How can a nanobody hold a surface where aromatic rings lie among charged and polar side chains, many of them on loops? This site on a UBP-type domain-containing protein poses that problem: nonpolar surface benefits from being covered, but polar groups need new partners when they lose their water.

The target's sequence is: MIKADCVHVSTVREVAPRSEVCEACAREGSTSLALRVCMECGHVGCCDSSPKRHARRHFEETGHPIIIPLVENPNWRWCYIDDTYI

The nanobody starts as: EVQLVESGGRLVRTGGSLRLSCAASGFTSSIKDMGWFRQAPGKEREVVAAIMIRTGRTWHADFVKGRFTISRDNAKNTVYLQMNSLKPEDTAVYYCAANLTWRPGFEFDYWGQGTQVTVSS

The predicted pose of the binder on its target:
């Protein structure tokens, strides 16, 4: 509904999630509460409510700004640069 | 802390309309977004709509698009849920929620106590 205001939607690719889990959490022994998929490369990371927030860290490291939920209901996308749903 | 108080829930007939209100108090200048959730007996709580307080941008779940609209007043302390074309499956307790931080995924920190909406045949 507000996609027209976010130029970063141009970075979205047809990618599959690289994993069914947050692999960084598995390596670190951390808890994943919910999982997010990077729409540029398929990275799967834990959400901002998780202790380590690997999806946000992935954005911080790569600049890839758009995520979706891995288990999608409700169906939404988020832009980390604009801090909004798109 | 932020306190949220919902109001406006009542019994309405199928096809009817209802407007819910959520008044925020306390540290309201720090609120980043607000939303409406609902929970029917025996079901999981589900997000209905959300609004980004700074920009006024809104999001609505697919199951309510065209029927429900989230909005806010100019003071940014109250949000509304206008509910039209109500159906029996809309029967639920409706909760207002708010965030003081940016969190994708409708993961809200503060919750009201809820207001009951009942839609009869």
């Amino acid at each position: 509904m507000i996609k027209a205001d976010c130029v970063h939607v141009s970075t979205v690719r047809e990618v599959a999630p690289r994993s069914e889990v947050c692999e960084a959490c598995a390596r670190e022994g951390s808890t994943s509460l919910a999982l997010r998929v990077c729409m540029e490369c398929g990275h799967v990371g834990c959400c901002d409510s998780s202790p380590k927030r690997h999806a946000r860290r992935h954005f911080e490291e790569t600049g890839h700004p758009i995520i979706i939920p891995l288990v999608e209901n409700p169906n939404w996308r988020w832009c980390y640069i604009d801090d909004t749903y798109i | 802390e932020v306190q949220l108080v919902e109001s406006g829930g009542r019994l309405v007939r199928t096809g009817g309309s209802l407007r819910l209100s959520c008044a925020a108090s306390g540290f309201t200048s720090s609120i980043k977004d607000m939303g409406w959730f609902r929970q029917a007996p025996g079901k999981e709580r589900e997000v209905v709509a959300a609004i980004m307080i700074r920009t006024g941008r809104t999001w609505h779940a697919d199951f309510v698009k065209g029927r429900f609209t989230i909005s806010r007043d100019n003071a940014k302390n109250t949000v509304y849920l206008q509910m039209n074309s109500l159906k029996p499956e809309d029967t639920a307790v409706y909760y207002c929620a708010a965030n003081l931080t940016w969190r994708p995924g409708f993961e809200f920190d503060y919750w009201g106590q809820g207001t009951q909406v009942t839609v009869s045949s």

All structures and binding outcomes here come from computation, and none has been measured. Each mutant carries one edit to the parent sequence, meaning the best nanobody so far, and is ranked against it. Numbering is sequential along each chain, and residues belong to the nanobody unless identified as the target's.

What does Phe106Leu do in CDR3? The mutant ranks lower. Phe106 rests against target Pro74, Trp76 and Tyr85, and its backbone hydrogen-bonds to that tyrosine. Leucine yields no reliable pose, perhaps because it lacks a broad, flat ring.

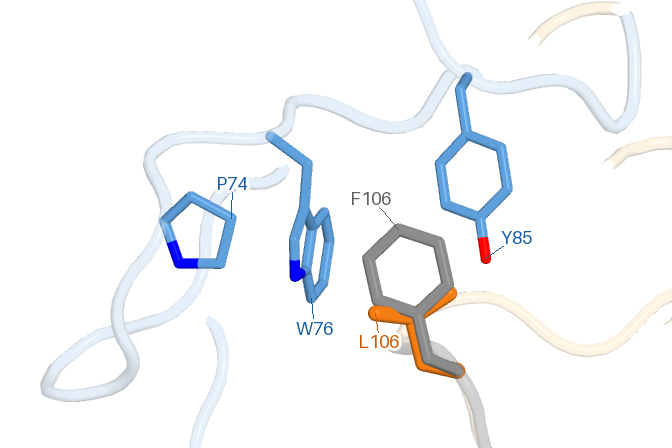
Phe106Leu is shown with the old side chain gray, the new one orange, and target Pro74, Trp76 and Tyr85 blue. In every panel, a dashed line is a polar contact in that particular model; only those that persist from model to model count as bonds in the text.

How does Pro104Tyr, in the same loop, fare? It is disfavored by the calculation. Proline nestles against target Ile67, Trp76 and Trp78, whereas the mutant cannot be placed with confidence. Tyrosine may be too bulky for that space.

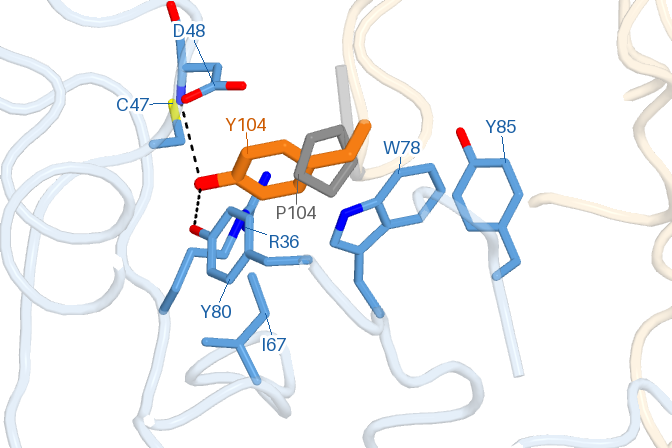
Pro104Tyr appears with target residues including Ile67, Trp78 and Tyr80.

What happens with Phe106Val? This edit ranks below the parent sequence, and its pose is uncertain. Valine is hydrophobic but probably too short to span target Pro74, Trp76 and Tyr85 as phenylalanine does.

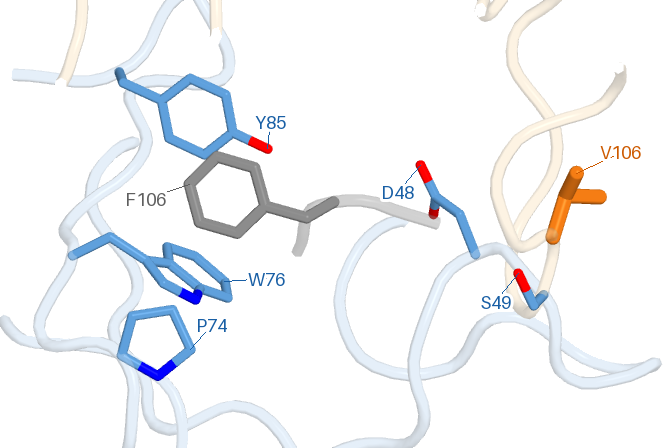
Phe106Val is laid onto the parent pose beside target Pro74, Trp76 and Tyr85.

Where does Arg57Ser, in CDR2, rank? It ranks higher and becomes the parent sequence. Arginine only grazes target Asp5 and Thr84, and serine makes no lasting contact. Elsewhere, Trp59 gains a hydrogen bond to the backbone of target Asn75, while Trp102 bonds to the backbone of target Asp83 and meets target Thr84. Removing a long, little-used side chain may let these neighbors settle.

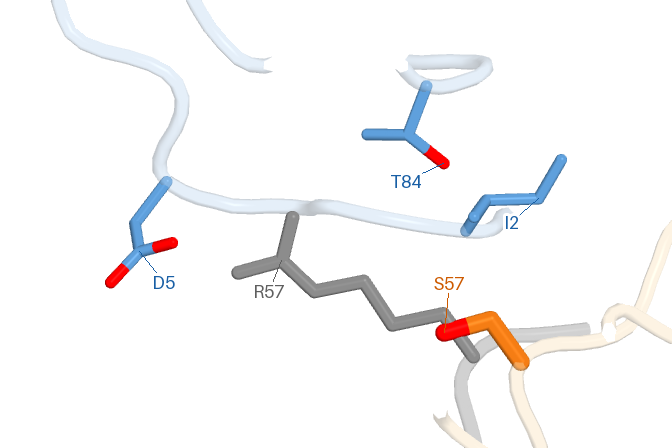
Arg57Ser is drawn with target Ile2, Asp5 and Thr84.

What follows from Gly105Val in CDR3? The calculation strongly disfavors it. The glycine backbone hydrogen-bonds to target Tyr85, and with valine no dependable pose emerges. A branched side chain plausibly crowds this spot or restricts the loop's turn.

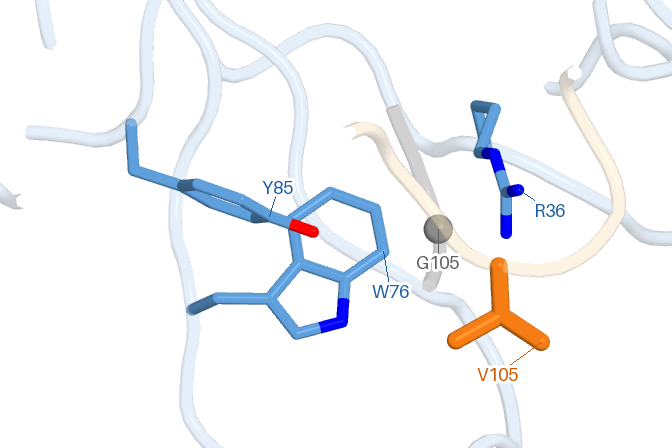
Gly105Val is shown with target Arg36, Trp76 and Tyr85.

How does Phe106Tyr compare? It ranks far lower. Phenylalanine lies against target Trp76 and Tyr85, but the mutant has no trustworthy placement. Since tyrosine adds only a hydroxyl, the site may lack room or a partner for that group.

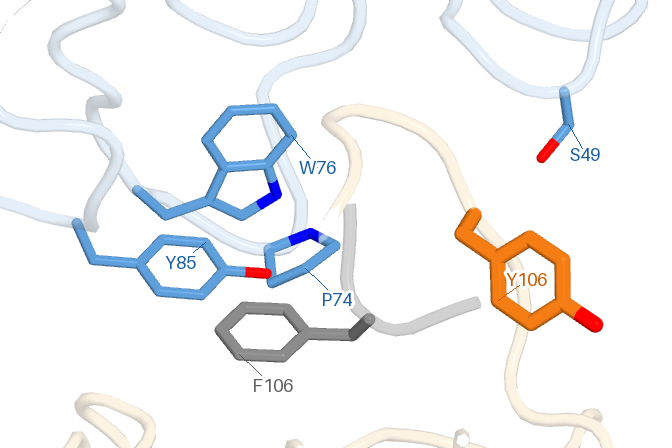
Phe106Tyr is overlaid on the parent pose with target Ser49, Pro74, Trp76 and Tyr85.

What is the effect of Pro104Ala? The edit is disfavored, and the pose shifts. Alanine keeps contact with target Trp78, touches target Tyr80 and bonds through its backbone to target Asp48, but loses proline's contacts with target Ile67 and Trp76. The proline ring probably supplies both packing and stiffness.

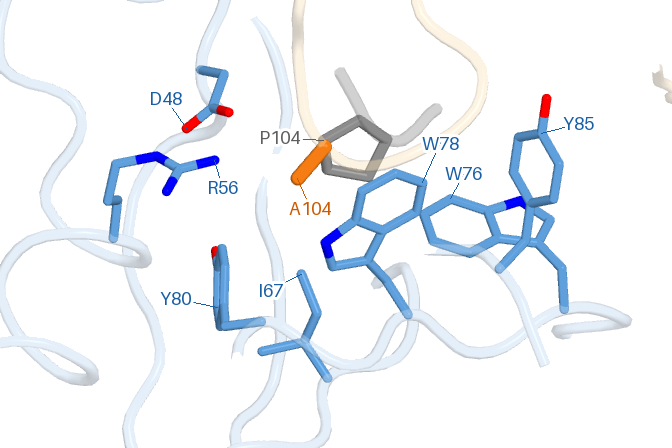
Pro104Ala appears with target residues including Asp48, Trp76, Trp78 and Tyr80.

What about Arg103Ser in CDR3? This mutant ranks lower. Arginine lies along target Asp48 and hydrogen-bonds to target Ser49, whereas serine bonds only to the aspartate. Neighboring Trp102 also loses contacts. Length and positive charge both seem useful beside this acidic loop.

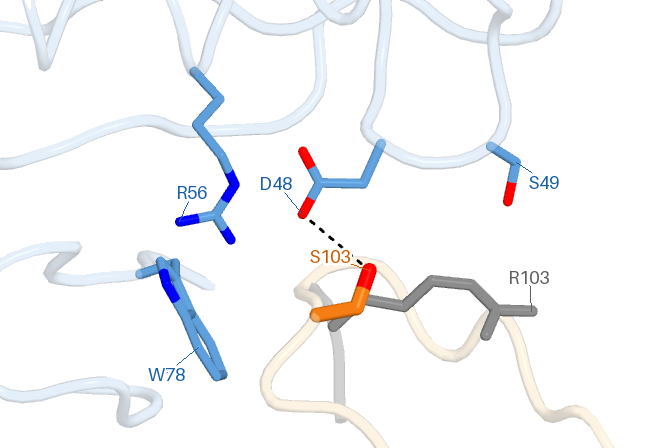
Arg103Ser is drawn with target Asp48, Ser49, Arg56 and Trp78.

And Arg103Lys? It is strongly favored by the calculation and is carried forward. Lysine stays against target Asp48, though the bond to target Ser49 goes. Met52 gains packing with target Trp78 and Thr84, and Trp59 with target Tyr85, while the contacts that came with Arg57Ser disappear. A slimmer cation may let CDR2 sit better, but this exchange does not clearly explain so large a gain.

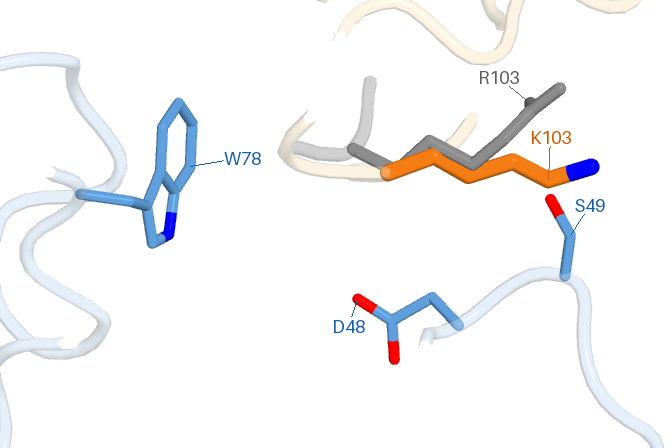
Arg103Lys is shown beside target Asp48, Ser49 and Trp78.

Where does Pro104Gly place? It falls far below the new parent sequence. Proline covers target Trp76 and Trp78 and now makes a backbone hydrogen bond to target Arg36. Glycine offers just a backbone bond to target Asp48, and likely loosens the loop as well.

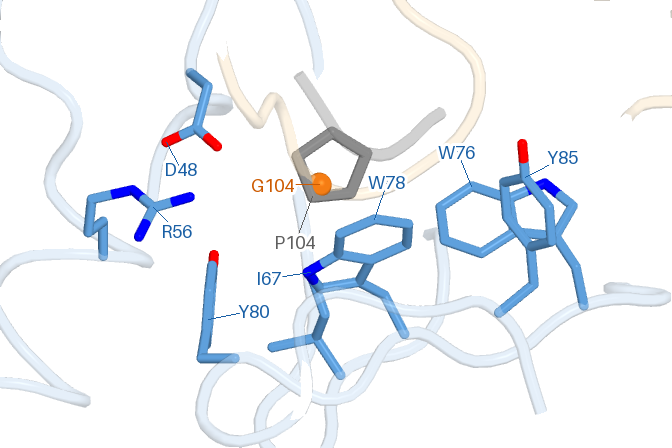
Pro104Gly appears with target residues including Asp48, Trp76 and Trp78.

What comes of Trp102Asp in CDR3? It is heavily disfavored. Tryptophan leans on target Trp78 and Asp83 and hydrogen-bonds to the latter. Aspartate gives up the aromatic contact and brings a negative charge close to target Asp83, where repulsion is expected.

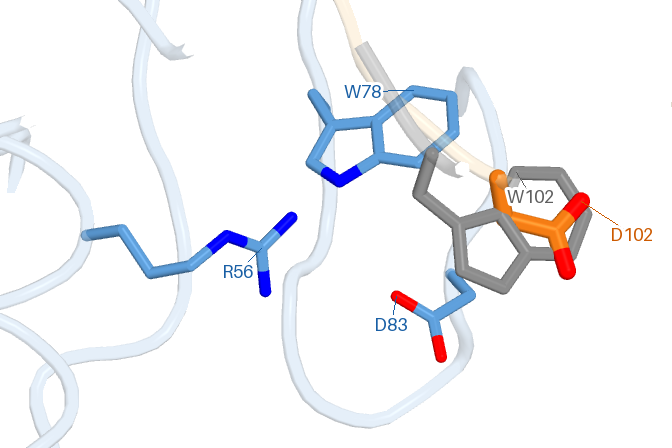
Trp102Asp is drawn with target Arg56, Trp78 and Asp83.

How does the calculation treat Phe106Thr? It ranks the mutant much lower and finds no convincing pose. Small, polar threonine seems a poor substitute for a ring lodged among target Pro74, Trp76 and Tyr85.

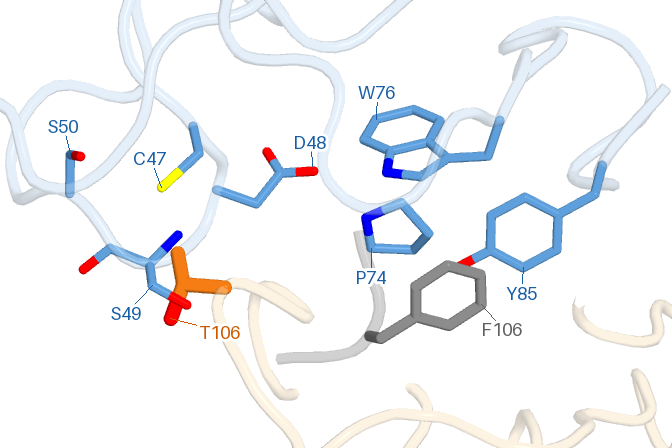
Phe106Thr is superimposed on the parent pose, with target residues including Pro74, Trp76 and Tyr85.

What does Pro104Arg bring? The ranking drops sharply. Proline's fit against target Trp76 and Trp78 gives way to an uncertain pose. A long, charged chain presumably cannot occupy the place of a compact nonpolar ring.

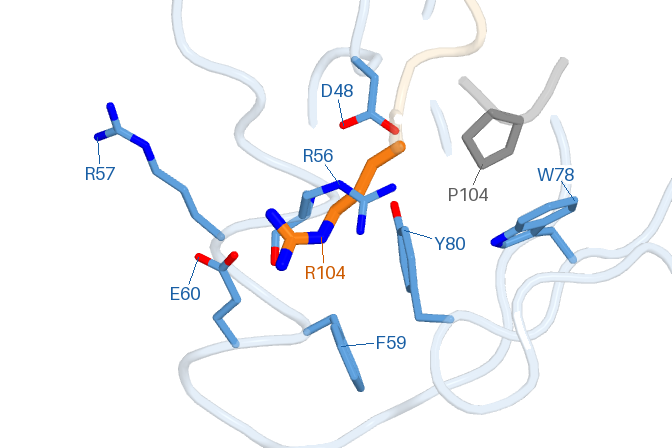
Pro104Arg is laid onto the parent pose, with target residues including Asp48, Arg56 and Trp78.

How does Trp102Met fare? It ranks lower. Methionine still touches target Trp78 and Asp83 but lacks tryptophan's hydrogen bond to the aspartate. Met52 also leaves target Trp78, and Pro104 loses its bond to target Arg36. Hydrophobic contact alone appears insufficient here.

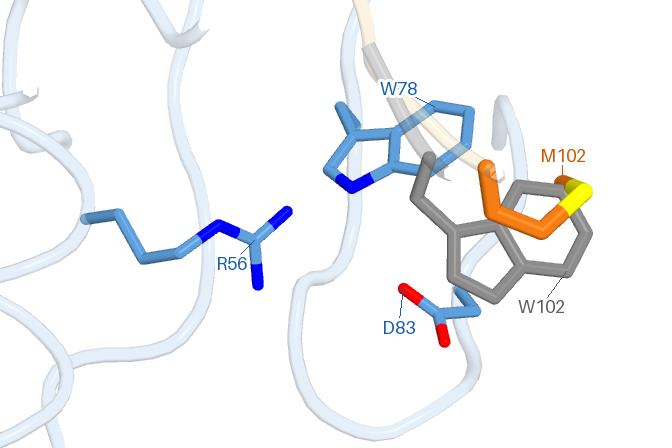
Trp102Met is shown with target Arg56, Trp78 and Asp83.

What happens with Thr101Arg in CDR3? The calculation favors it, so it joins the parent sequence. Threonine has no persistent contact, and arginine only brushes target Asp48. Hydrogen bonds appear from Ser57 to target Thr84 and from Lys103 to target Ser49, although Met52 leaves target Trp78. Extra positive charge near the aspartate may help, but the direct contact explains little.

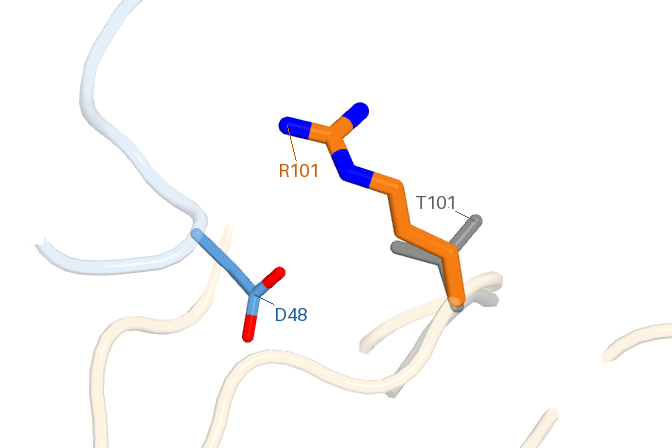
Thr101Arg appears beside target Asp48.

Where does Trp102Tyr rank? It is about level with the parent sequence, which keeps tryptophan. Tyrosine preserves the packing with target Trp78 and Asp83, loses the bond to that aspartate and bonds through its backbone to target Arg56. Met52 regains target Trp78. An aromatic ring may matter more than any particular hydrogen bond.

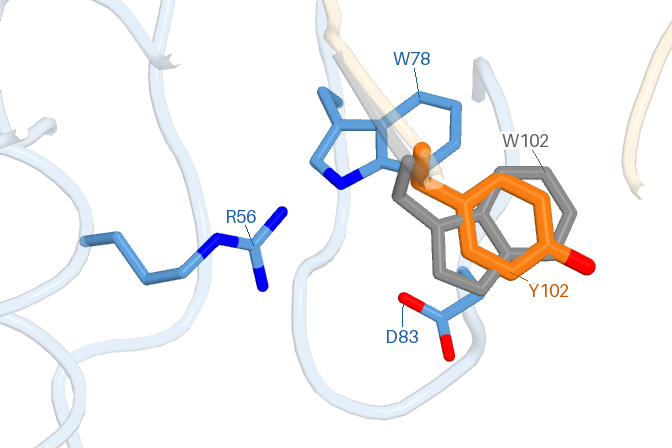
Trp102Tyr is drawn with target Arg56, Trp78 and Asp83.

What is the effect of Ser57Asp? It ranks far lower. Serine by now hydrogen-bonds to target Lys3 and Thr84, while aspartate merely touches target Ile2. Trp102 rearranges its contacts, and both Met52 and Trp59 lose target Tyr85. A charged group here may unsettle CDR2.

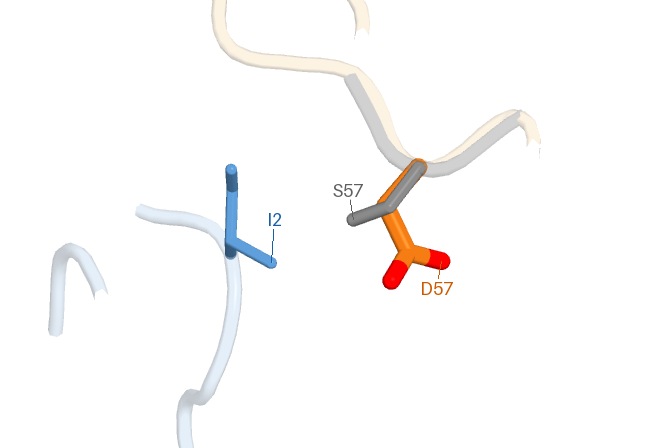
Ser57Asp is shown near target Ile2, with the parent nanobody laid onto the mutant's pose.

The best design overall combines Arg57Ser, Arg103Lys and Thr101Arg. It ranks far above the start, with a confidently predicted interface, and its sequence is: EVQLVESGGRLVRTGGSLRLSCAASGFTSSIKDMGWFRQAPGKEREVVAAIMIRTGSTWHADFVKGRFTISRDNAKNTVYLQMNSLKPEDTAVYYCAANLRWKPGFEFDYWGQGTQVTVSS

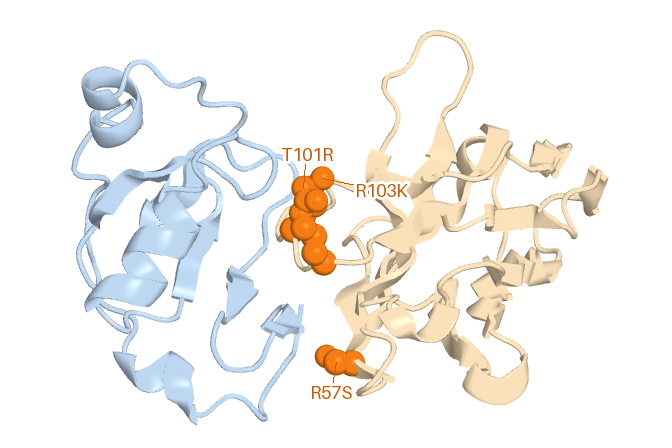
The whole complex has the target pale blue, the nanobody pale orange, and the changed side chains of Ser57, Arg101 and Lys103 as orange spheres.

Against this target, the predictions favor an interface carried by CDR3. Its core is an aromatic residue at 102, tryptophan or tyrosine, against target Trp78 and Asp83, then proline at 104 against target Trp76 and Trp78, glycine at 105 with its backbone bonded to target Tyr85, and phenylalanine at 106 among target Pro74, Trp76 and Tyr85. Near target Asp48 they favor positive charge, with lysine at 103 and arginine at 101, and in CDR2 they prefer small, neutral serine at 57.

The modelled interface also includes a salt bridge from Glu107 to target Arg36, and packing by Val47, Met52 and Trp59 around target Pro74 and Tyr85, though no mutant tests these positions. The predictions argue against aspartate at 57 or 102, a nonaromatic residue at 102, a short neutral one at 103, and replacing Pro104, Gly105 or Phe106, even by adding a single hydroxyl to the phenyl ring.